# Designing a minibinder against a DUF1801 protein

The target is a DUF1801 domain-containing protein from Micrococcales.

Target sequence: MTGTDKELAEAFHELVAENTSLAAKTWYGMPAYADADGKIVVAFKPGSKFKIRYATLEFQQAATLDDGNLWPVGFALTKMDDADKKRIAAILKAAVGV

Starting binder sequence: GNTDVSGLSAAERAELREYVDDMQQYLDAIASGEYRPPQPRQTLVEEVGGLTFEVEFDANSPREVRRAQRYFERIRARL

Predicted starting complex, target first:
Amino acid sequence: MTGTDKELAEAFHELVAENTSLAAKTWYGMPAYADADGKIVVAFKPGSKFKIRYATLEFQQAATLDDGNLWPVGFALTKMDDADKKRIAAILKAAVGV
Amino acid sequence: GNTDVSGLSAAERAELREYVDDMQQYLDAIASGEYRPPQPRQTLVEEVGGLTFEVEFDANSPREVRRAQRYFERIRARL
């Protein structure tokens, strides 16, 4: 994991720890976060190892982001300022059922 | 993609072996349907000891997934 992806992964890890009780685990070399049943709720996919110009926050089916007929299953992330952190914190709380 | 591992130190070979293990698990999850990446065109790239190991495949193509699996099998055989 390269420098920018490492910084984003570390910042995302802190947000997960601050806003959820998800357990950190490694999921085929990627940081991932599982619920009490061991189901992955969200994973951090670094862009550099996949030749993609952004990192991805990938939400899995265990995430409770359902909102009518349209809801997010992933986000592209290139930087994480304070406003981004607040948005991600809110998304994480929703993903685990508040 | 490159499969030549000559010139890597023992530590670099161990690093590469760990990466190969991770990517074999990733490809197995795709092949079994346990995981469906959101973008079907996939590139996997890693640098170890100044060498670049890269493979591109369509995750929706069983043939291309198998070809990517064989790429990592070839690297492992040379470690």

All structures and binding outcomes described here are computed predictions, not measurements.

## Around the target's aromatic residues

Problem: In the starting design, our first reference, binder loop residue L44 rests against target F50. What does mutating L to K at position 44 do?

Solution: It is predicted to diminish binding sharply, and no reliable bound structure emerges. Lysine probably makes a poor partner for the phenyl ring and brings positive charge near the target's own lysines.

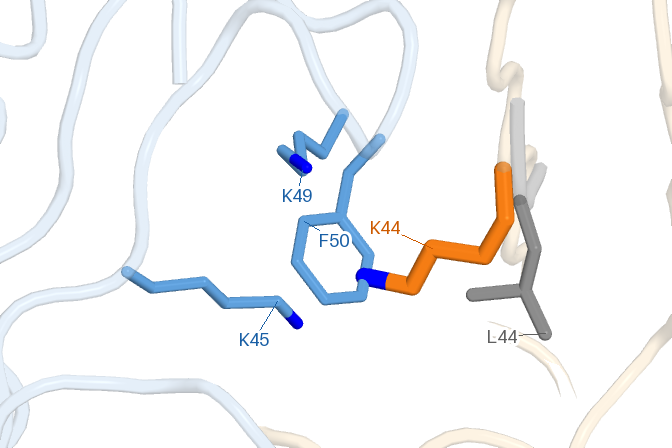
L to K at position 44, overlaid on the reference pose near target K45, K49 and F50, with the old side chain gray, the new one orange and target residues blue. Only one of the repeated predictions is pictured each time, with dashes for its possible hydrogen bonds; the description keeps to bonds found in a majority of the models.

Problem: Would an aromatic partner for target F50, through L to F at position 44, change the picture?

Solution: This variant is also predicted to diminish binding greatly, and its placement is uncertain. Being hydrophobic seems insufficient here, perhaps because the ring is too bulky.

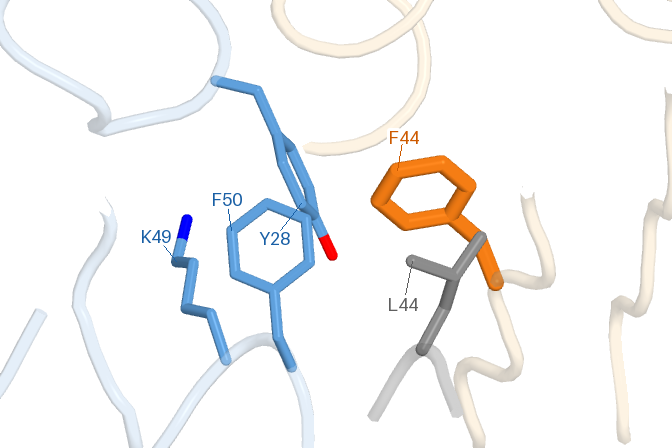
L to F at position 44, beside target Y28, K49 and F50.

Problem: Binder loop residue Y35 touches target W27 and Y28 and hydrogen-bonds to target E58. What follows from Y to M at position 35?

Solution: Predicted binding stays about level, and the mutation is not kept. Methionine retains only the W27 contact, while binder P38 reaches target V73, which may offset the losses.

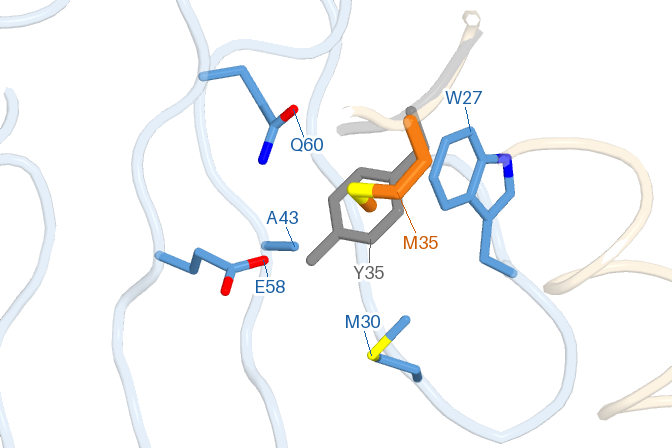
Y to M at position 35, with the old binder overlaid on the new pose, near target W27, M30 and E58.

Problem: M23, in the binder's first helix, only grazes target Y28. How does M to G at position 23 fare?

Solution: Little change in binding is predicted, so methionine stays. Glycine makes no lasting target contact, but there is apparently little to lose here.

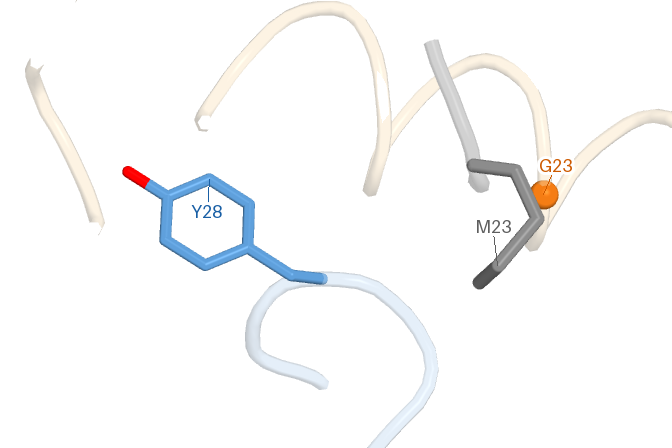
M to G at position 23, near target Y28.

Problem: Binder helix residue Y26 touches target Y28 and F50. In the binder's loop, Q39 hydrogen-bonds to target Y54 and T43 lies against target K51. What comes of combining Y to A at position 26, Q to V at position 39 and T to I at position 43?

Solution: Together they are predicted to diminish binding severely, leaving no dependable pose. Losing the tyrosine ring is a plausible cause, but the three effects cannot be separated.

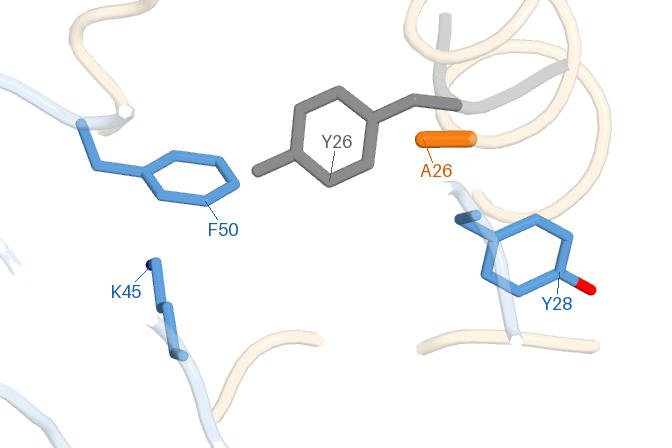
Y to A at position 26, with target Y28, K45 and F50.

## Polar positions in the loops and second strand

Problem: Binder Q39 hydrogen-bonds to target Y54. What happens with Q to H at position 39?

Solution: Binding is predicted to hold steady, and the reference stands. Histidine only brushes Y54, suggesting that the bond is dispensable. Meanwhile, target Y28 gains contacts with binder A29 and E34 and loses one with binder Y35.

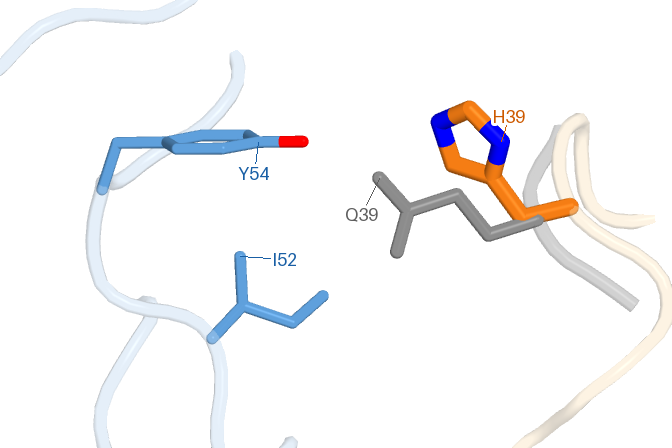
Q to H at position 39, beside target I52 and Y54.

Problem: E54, on the binder's second strand, lies against target K51 and forms a salt bridge with it. What is the effect of E to G at position 54?

Solution: The mutation is predicted to diminish binding, and the binder cannot be placed reliably. The missing negative charge may be responsible, and glycine could also loosen the strand.

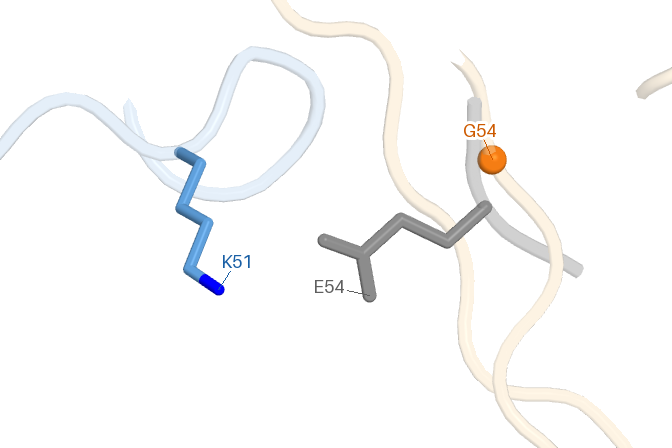
E to G at position 54, near target K51.

Problem: Binder loop residue Q42 makes glancing contact with target K45 and F50. What about Q to E at position 42?

Solution: This variant is predicted to boost binding and becomes the reference. E42 forms a salt bridge with target K45 and settles against target F50. Binder Y26 also hydrogen-bonds to K45, and binder A29 replaces Y35 against target Y28. Since glutamate and glutamine are similar in size, the added charge is the likely reason.

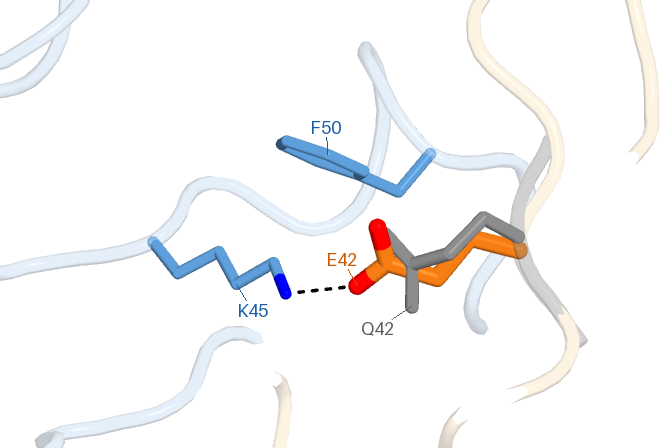
Q to E at position 42, with target K45 and F50.

Problem: Binder loop residue D58 has no persistent target contact. Does D to L at position 58 matter?

Solution: It is predicted to diminish binding greatly. Leucine makes no steady contact either, and binder E42 stops resting on target F50. The contacts hardly explain so large an effect; the aspartate might support the binder's own fold.

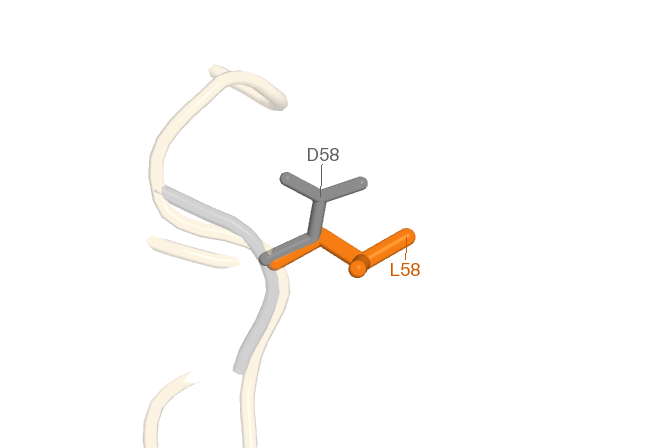
D to L at position 58, with the old binder overlaid on the new pose and no target residue close enough to draw.

## The long loop and first helix

Problem: Binder L44 still leans on target F50. What does L to G at position 44 bring?

Solution: Removing the side chain is predicted to diminish binding steeply, with no trustworthy pose. Glycine presumably leaves F50 uncovered and makes the loop more flexible.

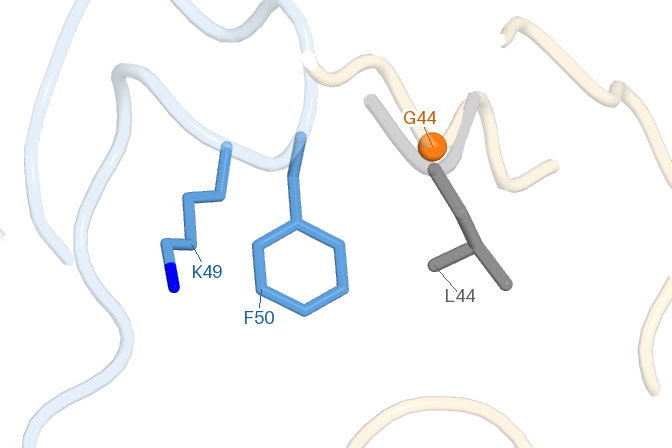
L to G at position 44, beside target K49 and F50.

Problem: Binder Y26 touches target Y28, M30 and F50 and hydrogen-bonds to target K45. Binder Q39 bonds to target Y54, while binder E42 pairs with K45 and touches F50. How does a variant fare with Y to K at position 26, Q to L at position 39 and E to Q at position 42?

Solution: The combination is predicted to diminish binding heavily, and no convincing complex forms. Replacing both partners of target K45, one with a like charge, may be the cause, though no mutation is isolated.

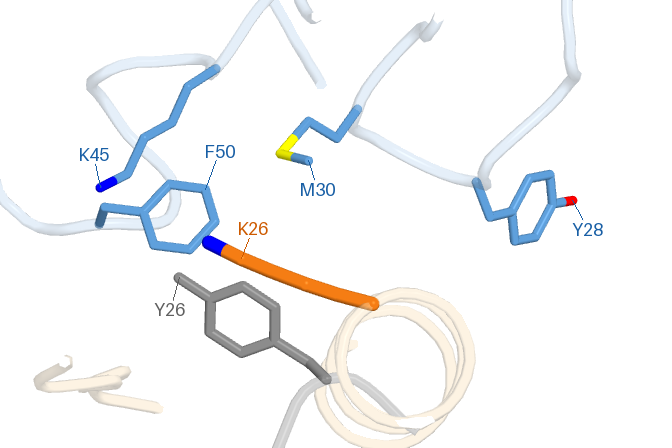
Y to K at position 26, among target Y28, M30, K45 and F50.

Problem: Binder loop residue P38 sits against target E58. What results from P to L at position 38?

Solution: Leucine is predicted to boost binding and joins E42 in the reference. It touches target E58 and V73, and its backbone hydrogen-bonds to E58. Binder D22 gains a bond to the backbone of target Y28, binder E34 a salt bridge with target K25, and binder Y35 contact with target M30, while the helix loses some packing on target Y28 and G29. Leucine's longer reach and less constrained backbone probably let the loop settle closer.

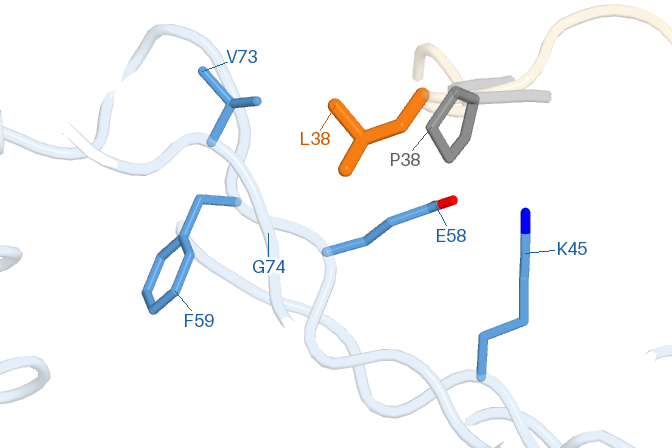
P to L at position 38, near target E58, F59, V73 and G74.

Problem: Binder helix residue A29 now touches target W27, and binder E34 pairs with target K25. Binder Y35 nestles among target W27, M30, I40, A43 and Q60 and bonds to target E58. What follows from A to Q at position 29, E to I at position 34 and Y to N at position 35?

Solution: These mutations are predicted to diminish binding drastically. Binder Q29 and I34 only skim the target, and N35 hydrogen-bonds to target Q60. New helix bonds to the target backbone apparently cannot replace the lost packing and salt bridge, though each mutation's share is unknown.

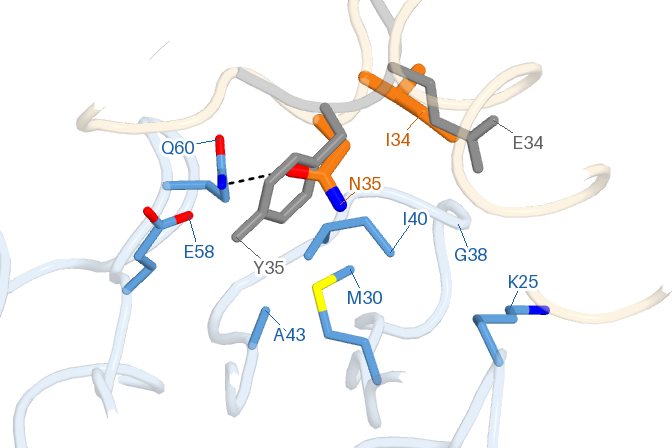
Y to N at position 35 and E to I at position 34, near target K25, M30, I40, E58 and Q60.

## The strands and adjoining loop

Problem: Binder E54 forms a salt bridge with target K51. What does E to R at position 54 do?

Solution: Reversing the charge is predicted to diminish binding. Arginine finds no steady partner, binder T43 leaves K51, and binder V45 loses its backbone hydrogen bond with target K49. Together with the glycine variant, this suggests that the negative charge helps hold the strands against the target.

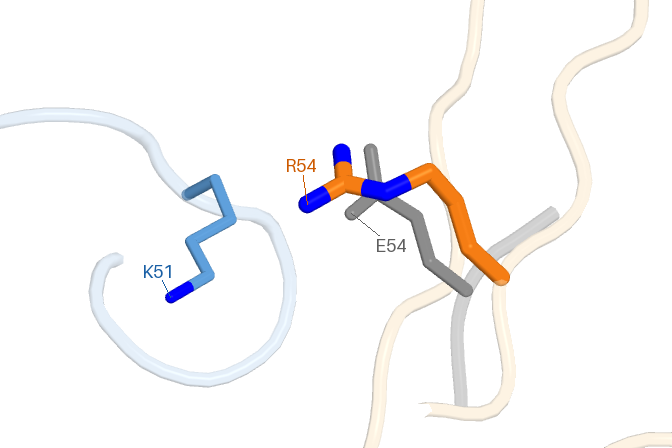
E to R at position 54, near target K51.

Problem: E47, on the binder's first strand, makes no consistent target contact. What about E to D at position 47?

Solution: Predicted binding is essentially unchanged, and glutamate stays. Aspartate has no steady partner either and preserves the charge, which probably explains the tolerance.

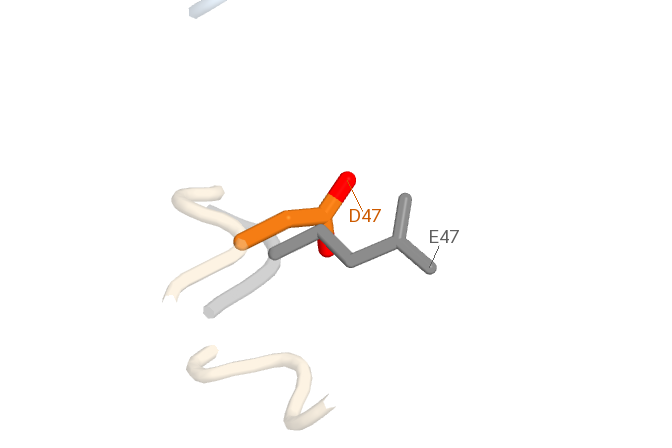
E to D at position 47, with no target residue close enough to draw.

Problem: Binder E34 and E42 pair with target K25 and K45 respectively, although E42 also lies near the like-charged target E58. Binder E42 and L44 both touch target F50. What happens with E to L at position 34, E to F at position 42 and L to V at position 44?

Solution: The variant is predicted to diminish binding sharply. Binder L34 meets target W27 and I40, binder F42 touches F50, and binder V44 shifts to target Y28. Both salt bridges vanish, as do binder T43's packing, V45's backbone bond and E54's salt bridge. Hydrophobic contact seems a poor substitute for this network, but no single mutation can be blamed.

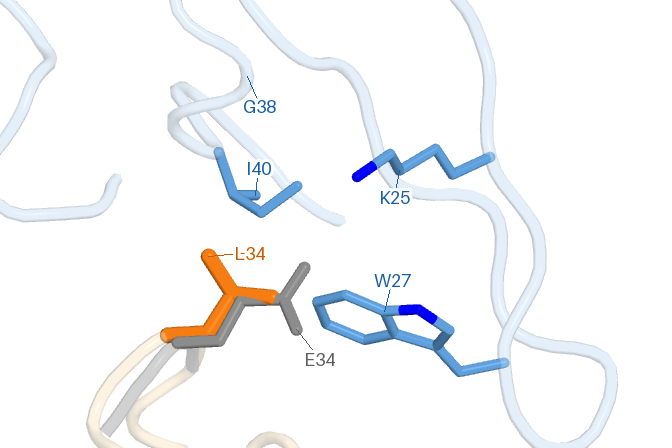
E to L at position 34, with target K25, W27, G38 and I40.

Problem: Binder Q39 retains its hydrogen bond to target Y54. How does Q to L at position 39 fare alone?

Solution: No appreciable change in binding is predicted, and the reference remains. Leucine lightly brushes target Y54 and E58, again suggesting that the bond contributes little.

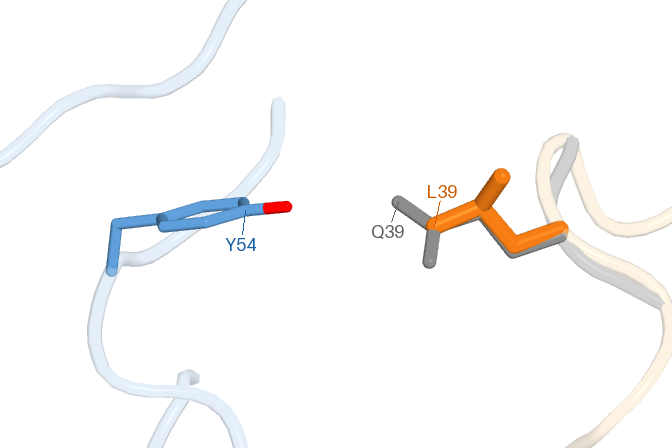
Q to L at position 39, beside target Y54.

Problem: Binder Q39 bonds to target Y54, binder L44 touches target F50, and R63 in the binder's second helix has no steady target contact. What comes of Q to L at position 39, L to P at position 44 and R to A at position 63?

Solution: The three are predicted to boost binding and are carried forward. Binder P44 keeps the F50 contact, L39 only grazes target Y54 and E58, and A63 has no lasting partner. Proline may stiffen the loop, or losing arginine may suit this lysine-rich site. L39 alone makes little difference, but neither other mutation is isolated.

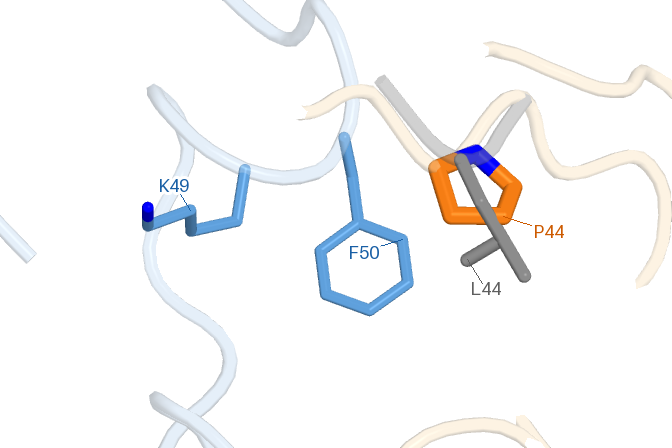
L to P at position 44, beside target K49 and F50.

## The whole interface

The best design carries E42, L38, L39, P44 and A63, which together are predicted to boost binding greatly over the start, with a confidently modelled interface.

Final binder sequence: GNTDVSGLSAAERAELREYVDDMQQYLDAIASGEYRPLLPRETPVEEVGGLTFEVEFDANSPAEVRRAQRYFERIRARL

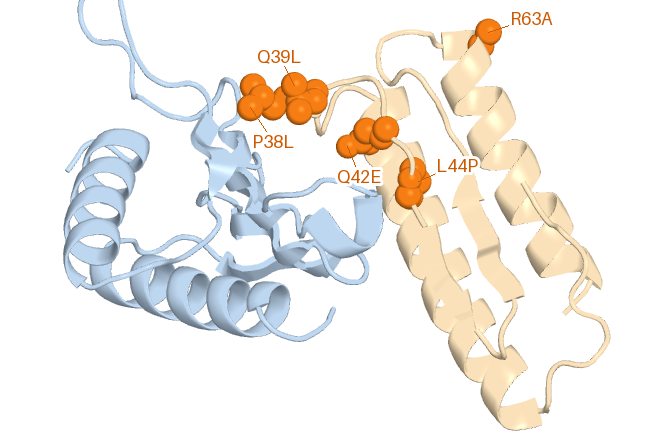
The final complex, with the target pale blue, the binder pale orange and side chains that differ from the start as orange spheres.

The predictions favor acidic binder residues facing the target's lysines: E42 with K45 and E54 with K51, both supported by single mutations, along with E34 with K25 and E46 with K49. Binder V45 adds a backbone hydrogen bond to target K49.

They also favor well-fitted nonpolar contacts. Binder Y26 and Y35 cover the patch around target W27 and M30, although methionine is tolerated at position 35 in the starting design. Leucine is preferred to proline at binder position 38, against target E58 and V73. Target F50 appears to suit a nonaromatic, nonpolar partner at binder position 44, either leucine or, in the final combination, proline.

Binder positions 23, 39 and 47 tolerate the single mutations tried. The predictions disfavor lysine, phenylalanine or glycine at position 44, losing the acid at position 54, and leucine in place of D58, even though that residue makes no steady contact with the target.